Q: The target is molybdopterin-guanine dinucleotide biosynthesis protein A from Nitrosomonadales, with this sequence: MRATTNTEQNQAAGIIPWRVLKVNALPVFQLSVQFIDGTEGIVDMAAFLRRDCGIFESLRDAGMFSTAHIENGAVTWENGLDLAPDRMYDELQNAEVYVVR

The starting binder is a nanobody, numbered sequentially along its chain: QVQLQESGGGLVQPGGSLRLSCAASGSSVSDYPMGWYRQAPGKQREQVATISSYGRTAYADSVKGRFTISRDNAKNTVYLQMNSLKPEDTAVYYCNAENYGGFTGYQESWGQGTQVTVSS

Predicted starting complex, target first:
């Protein structure tokens, strides 16, 4: 997928840097992400999923976790859950790994 | 669900200033990334300014240095301060909030818009 085309479509008004362009699910409940501005990083969900995580409990199933993909500029799973990309973006400005608490 | 209501539009001379307000109800403005968009007649809606739920801002190149987005949590309101206005800034301005992390997936809330006209 060409980033320029998606950038133009997603940014009909032009400027949100926290749109996620690519995601890959990695072992031990991690995500590799790339944002539209080229920012890259790892989102580590393992500790979060081990504790009482409410509606995210379904992601403890590795099969479900592996369905991670991009919808509307955000990481989304097949069951309809998504993650707010603006928090993820902000954390990855300060570190290469965002450990979700 | 958050409801948004813009105000503060009007007629202003080139070089003038306006401050737009986007009052939210039903939820806190700090729970959402929020933004201002504009649409001139016959043109596509374009994003002007955005503020993340944690306060990071970004601006379109055409308004950078002239417009400032801000948030007042106590008044549950997002502002767009518009300085050094030009005729090309003439448009209907819309406030937007993005909602993530729910069972219903990604949702957007929009205000009804406020007209800004810059004319000598």

A: All structures and binding outcomes here come from computational prediction, and none is an experimental measurement.

Q: The first trial is Y54R, in the binder's CDR2. Is it predicted to favour binding or disfavour it?

A: It favours it, so Y54R enters the template, the best design so far. The binder's Tyr54 hydrogen-bonds to the target's Arg87 and rests against it. Arginine gives up that bond and brings a like charge near Arg87, but it also lies against Asp90 and forms a salt bridge with Glu91. Reaching these acidic residues of the target helix probably outweighs the repulsion.

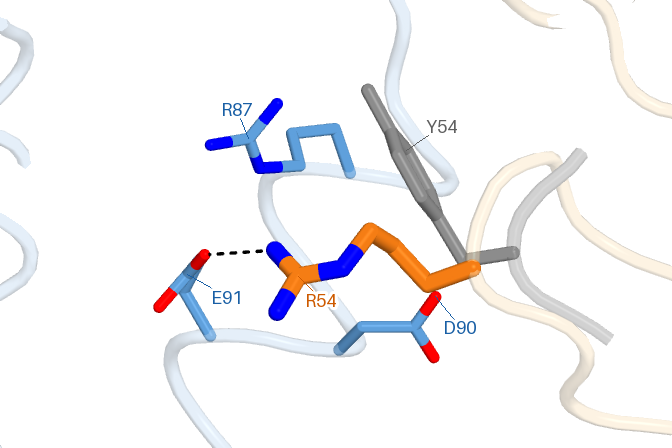
Y54R beside the target's Arg87, Asp90 and Glu91, with the old side chain in gray, the new one in orange and target residues in blue. In every panel, a dashed line is a polar contact in that particular model; the text follows the consensus of the predictions, so the two can differ.

Q: Is S53I, one position earlier, a predicted upgrade over the template?

A: No, it's a large downgrade. The binder's Ser53 hydrogen-bonds to the target's Asp86 through both its backbone and its side chain. With isoleucine, the binder cannot be placed reliably. A likely reason is that a branched hydrocarbon takes more room and offers the carboxylate nothing in place of the hydroxyl.

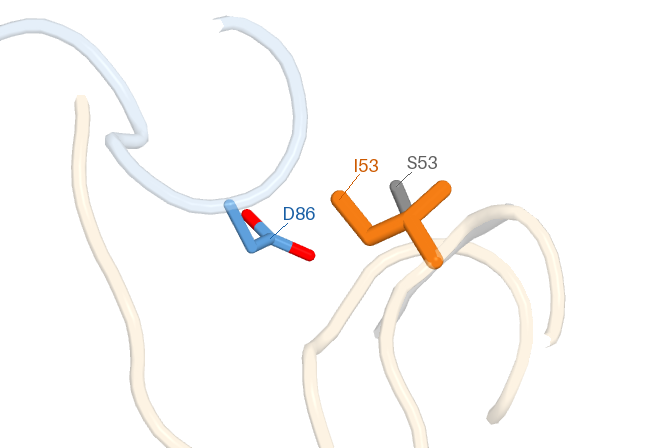
S53I with the target's Asp86.

Q: With P33T, in CDR1, is modelled binding tightened or loosened?

A: Loosened, by the look of it. The binder's Pro33 sits against the target's Trp18 and Asp86, which threonine only grazes. Elsewhere, the binder's Arg54 trades its Glu91 salt bridge for one with Asp90, and its Tyr100 gains a hydrogen bond to the Asn72 backbone. Its Thr50 loses contact with Ile15, and its Ser52 loses a hydrogen bond to Asp90. Proline's compact ring may help seat this whole region.

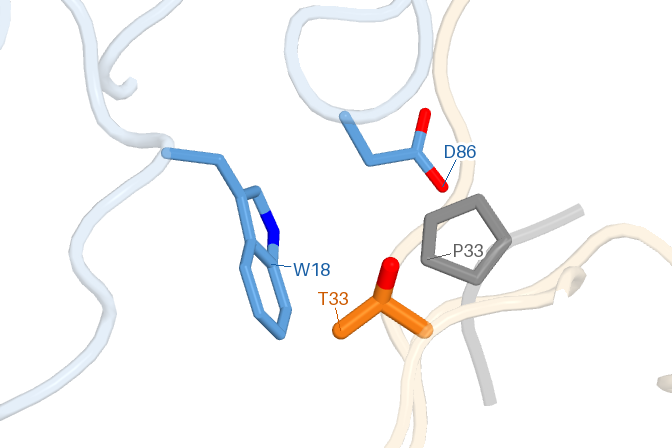
P33T with the target's Trp18 and Asp86.

Q: Does P33K favour predicted binding or disfavour it?

A: It strongly disfavours it, and no dependable binding arrangement emerges. Lysine might in principle pair with the target's Asp86, but its long, flexible chain is probably a poor fit for the space that proline occupies beside Trp18.

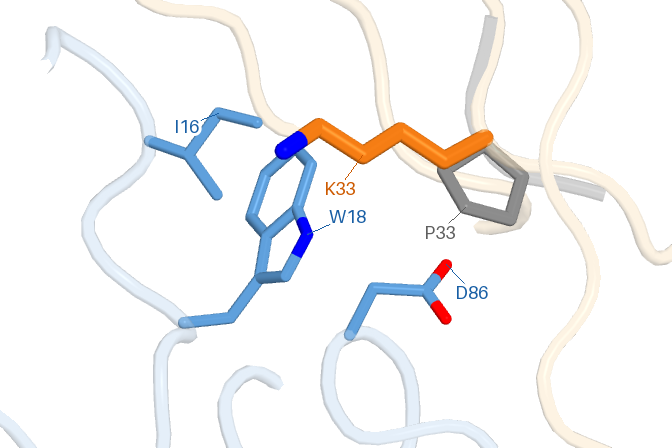
P33K laid onto the earlier design's pose, with the target's Ile16, Trp18 and Asp86.

Q: Is P33Y an upgrade in the prediction?

A: No, it's a steep downgrade, again with the binder's position uncertain. An aromatic ring can stack on tryptophan, but there may be no room for one beside the target's Trp18. Together, the three replacements suggest that this site depends on proline's size and rigid shape, so Pro33 stays.

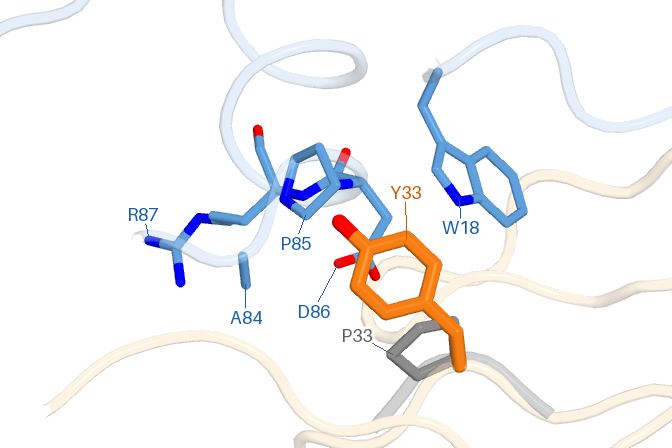
P33Y laid onto the earlier design's pose, with the target's Trp18 and residues Ala84 to Arg87.

Q: The next trial combines G102M and F103V in CDR3. Is binding expected to tighten or loosen?

A: To tighten, and both substitutions join the template. The binder's Gly102 skims the target's Ile55, Gly80, Leu81 and Asp82, and methionine makes similarly light contact with all but Gly80. Val103 leans on Ile55 as the phenylalanine does, while the binder's Tyr106 loses its backbone hydrogen bond to Asp82. These contacts don't explain the gain, and neither substitution can be credited alone.

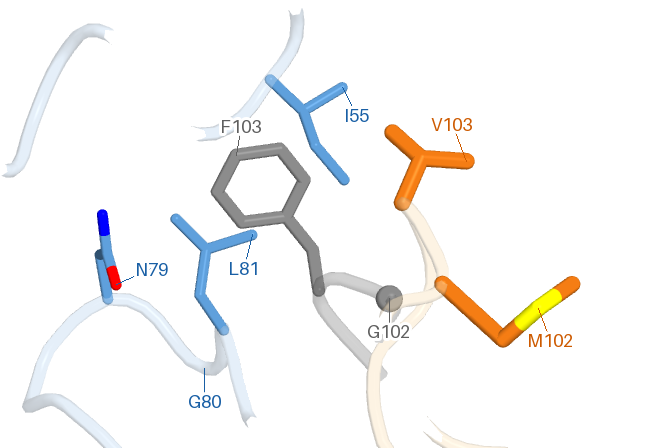
G102M and F103V with the target's Ile55, Asn79, Gly80 and Leu81.

Q: Does the prediction for T104R, further along CDR3, favour binding or disfavour it?

A: It disfavours it heavily. Neither threonine nor arginine keeps a consistent contact with the target, and the binder's Tyr106 even regains its backbone bond to Asp82. The cause is not visible in the contacts, and Thr104 is kept.

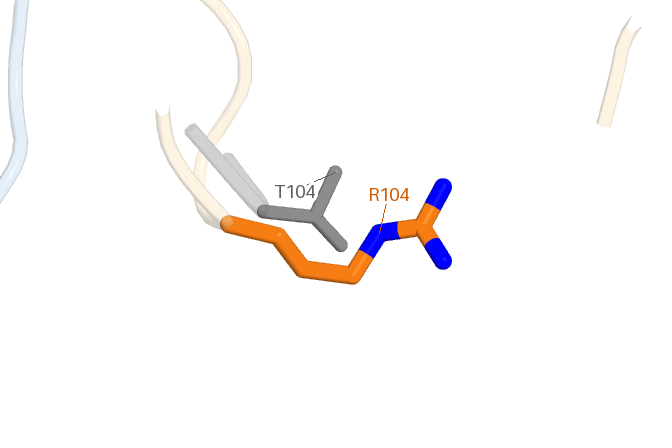
T104R, with no target residue near enough to draw.

Q: Is M102P a computed upgrade over the template?

A: No, it's a major downgrade. Proline presses on the target's Ile55 and Phe56, where the binder's Met102 only brushes Ile55, Leu81 and Asp82. However, the binder's Val103 comes away from Ile55, and its Tyr100 from Leu83. Proline restricts the backbone, so it may bend CDR3 in a way that gains local contact at its neighbours' expense.

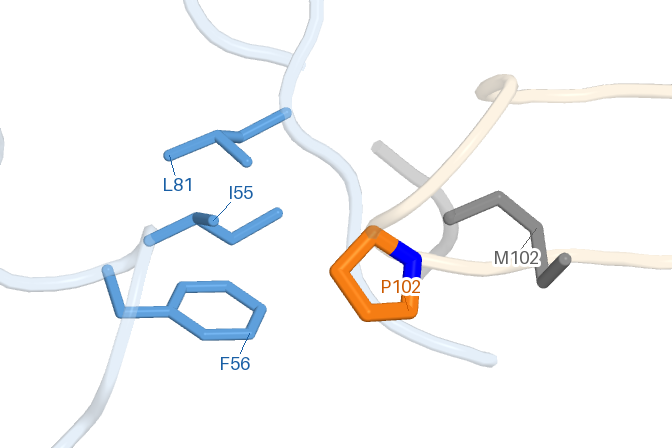
M102P with the target's Ile55, Phe56 and Leu81.

Q: With N99R, also in CDR3, is predicted binding tightened or loosened?

A: Tightened, so Arg99 is carried forward. Neither residue makes lasting contact with the target, but the backbone hydrogen bond from the binder's Tyr106 to the target's Asp82 returns. That bond also returns with T104R, which fares badly, so it is not a sufficient explanation. An indirect effect on loop shape or charge is possible.

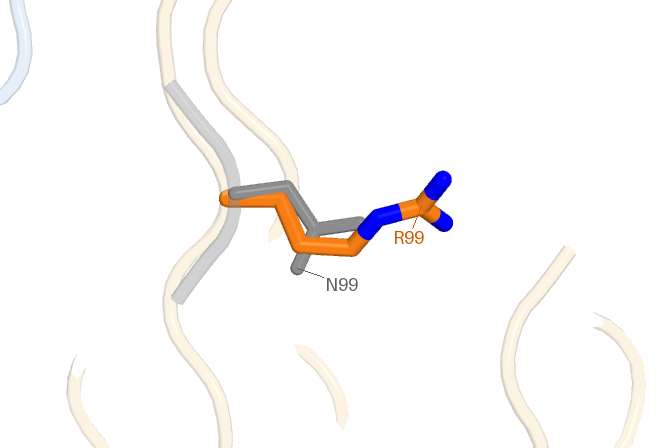
N99R, with no target residue near enough to draw.

Q: On the template that now carries Arg99, is T104R expected to favour binding or disfavour it?

A: To disfavour it, though less severely than before. Where threonine has no regular partner, arginine just reaches the target's Gly80, and the binder's Gly105 forms a backbone-to-backbone hydrogen bond with that glycine. Meanwhile Gln47, in the binder's framework, loses its bond to the Ile15 backbone. That exchange may contribute here, but it cannot explain the earlier result.

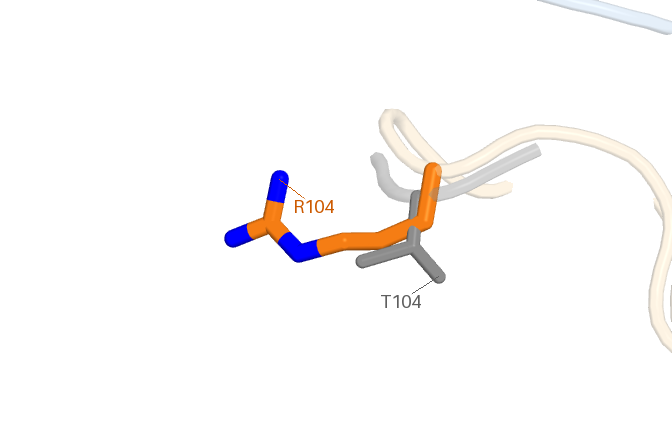
T104R on the template carrying Arg99, with no target residue near enough to draw.

Q: Is the pair S52L in CDR2 and E108N in CDR3 a predicted upgrade?

A: No, it's a large downgrade, with no trustworthy placement of the binder. Its Ser52 nestles against the target's Trp18 and Asp86 and hydrogen-bonds to Asp90, whereas its Glu108 has no stable target contact. Leucine is bulkier than serine and cannot make that side-chain bond, which makes it the likelier cause, but this trial cannot separate the two substitutions.

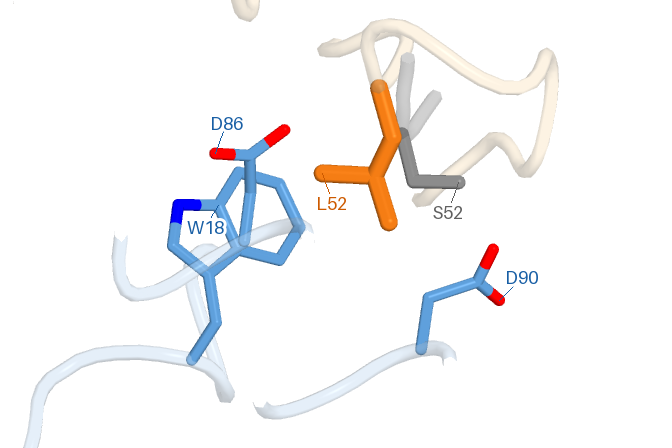
S52L with the target's Trp18, Asp86 and Asp90.

Q: With P33T on the current template, is modelled binding tightened or loosened?

A: Much loosened. Threonine again trades proline's close fit on the target's Trp18 and Asp86 for glancing contact. The binder gains a salt bridge from Arg54 to Asp90, contact between Arg56 and Trp18, and a bond from Tyr100 to the Asn72 backbone. But its Gln47 loses the bond to Ile15, Thr50 leaves Ile15, and Ser52 loses its bond to Asp90. The similar pattern on both templates suggests that proline supports contacts beyond its own.

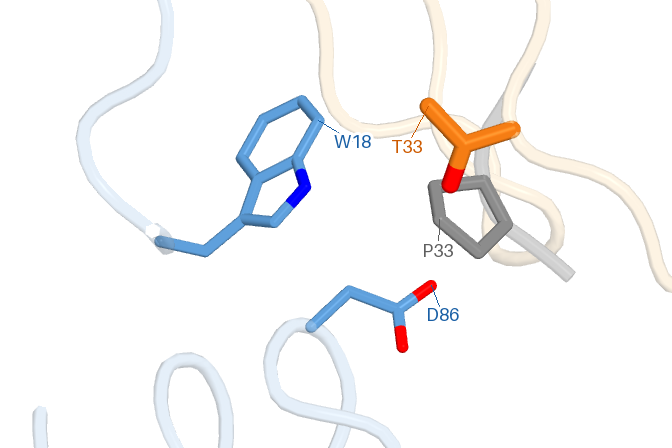
P33T on the template carrying Arg99, with the target's Trp18 and Asp86.

Q: Does R54K, in CDR2, favour predicted binding or disfavour it?

A: Neither, it seems, and the template keeps arginine. Lysine preserves the salt bridge with the target's Glu91, the contact with Asp90 and the like charge near Arg87, which it now also rests against. The binder's Arg56 stops packing against Asp90. A positive charge on a long side chain appears to matter more than which residue supplies it.

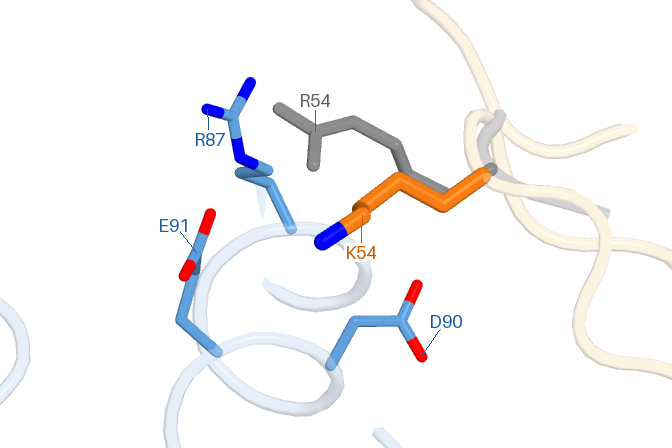
R54K with the target's Arg87, Asp90 and Glu91.

Q: Is Y100F, in CDR3, a computed upgrade?

A: No, it's a sideways move, so tyrosine stays. Both rings lie on the target's Ala74, Asp82, Leu83, Ala84 and Pro85, while the binder's Arg56 shifts its packing from Asp90 to Trp18. The ring seems to do the work on this largely nonpolar patch, with the hydroxyl adding little in this template.

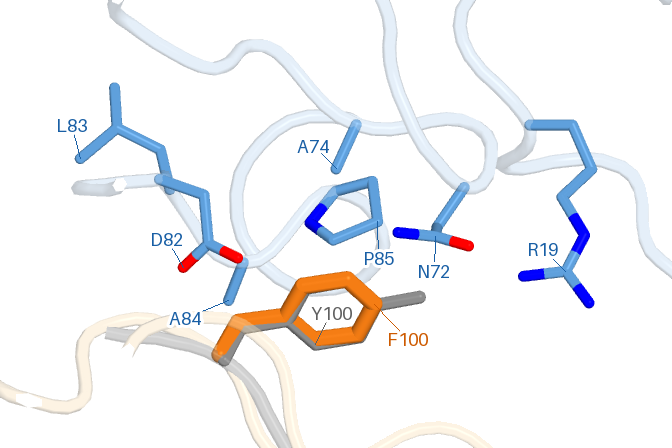
Y100F with the target's Arg19, Asn72, Ala74 and residues Asp82 to Pro85.

Q: With I51V and S53N together in CDR2, is binding expected to tighten or loosen?

A: To loosen considerably. The binder's residue 51 makes only slight contact with the target's Trp18 either way. Asn53 keeps the backbone hydrogen bond to Asp86 but loses serine's side-chain bond, and the binder's Arg56 no longer packs against Asp90. Along with S53I, this points to the serine hydroxyl as important, although a contribution from I51V cannot be excluded.

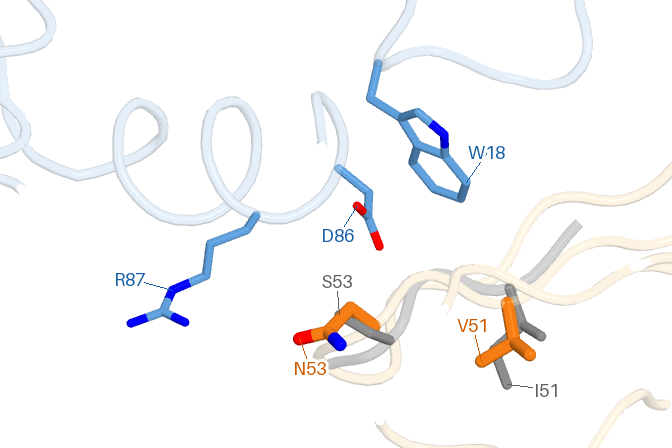
S53N and I51V with the target's Trp18, Asp86 and Arg87.

Q: Is Y106D, in CDR3, predicted to favour binding or disfavour it?

A: It strongly disfavours it, leaving the binder without a credible position. The binder's Tyr106 lies against the target's Asn72 and bonds to Asp82 through its backbone. Aspartate removes the ring and would bring a negative charge towards Asp82, and either effect could unsettle the loop.

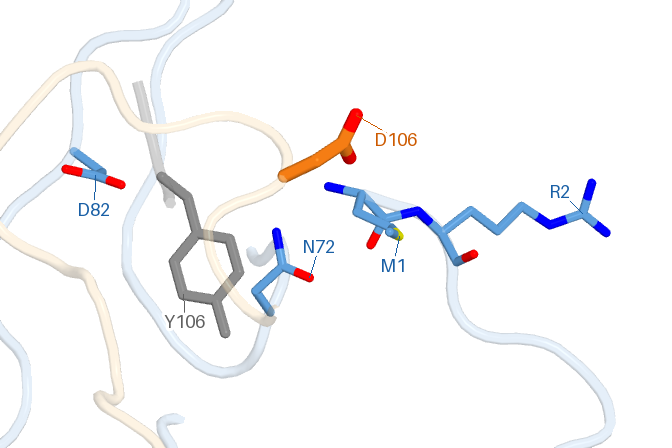
Y106D laid onto the earlier design's pose, with the target's Met1, Arg2, Asn72 and Asp82.

Q: Which design is best overall?

A: The template carrying Y54R, N99R, G102M and F103V. It is predicted to bind far better than the starting nanobody, with a confidently modelled interface. Its sequence is: QVQLQESGGGLVQPGGSLRLSCAASGSSVSDYPMGWYRQAPGKQREQVATISSRGRTAYADSVKGRFTISRDNAKNTVYLQMNSLKPEDTAVYYCNAERYGMVTGYQESWGQGTQVTVSS

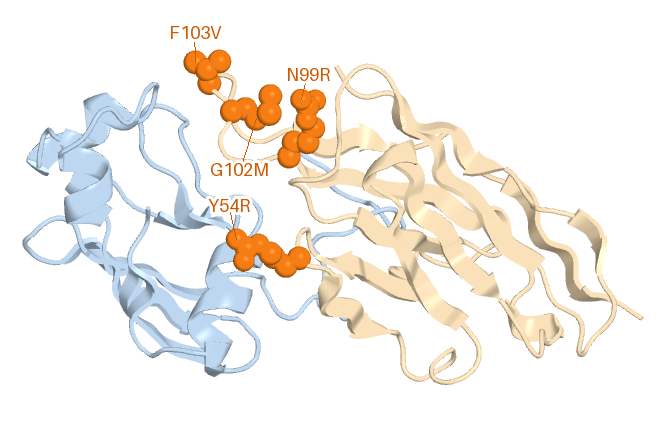
The final complex, with the target in pale blue, the binder in pale orange and the side chains that differ from the start as orange spheres.

Q: What does this target want from a binder?

A: Around the target's Trp18 and Asp86, the predictions favour compact binder residues: proline at 33 for fit, serine at 53 for hydrogen bonding, and probably serine at 52. Beside them, the target's acidic Asp90 and Glu91 suit long, positive side chains, with arginine or lysine at 54 and arginine at 56. The binder's Gln47 and Thr50 hold the target loop around Ile15, and its Glu98 pairs with Arg19, though these positions and 56 are not varied.

In CDR3, the predictions favour an aromatic ring at 100 over the target's Ala74 and Asp82 to Pro85, and tyrosine at 106 against Asn72, with the backbones of Gly101 and Tyr106 bonding to Asp82. They also favour Met102 with Val103 near the target's Ile55, and Arg99, for reasons the contacts leave open. They argue against replacing Pro33, enlarging the CDR2 serines, or placing proline at 102, arginine at 104 or aspartate at 106.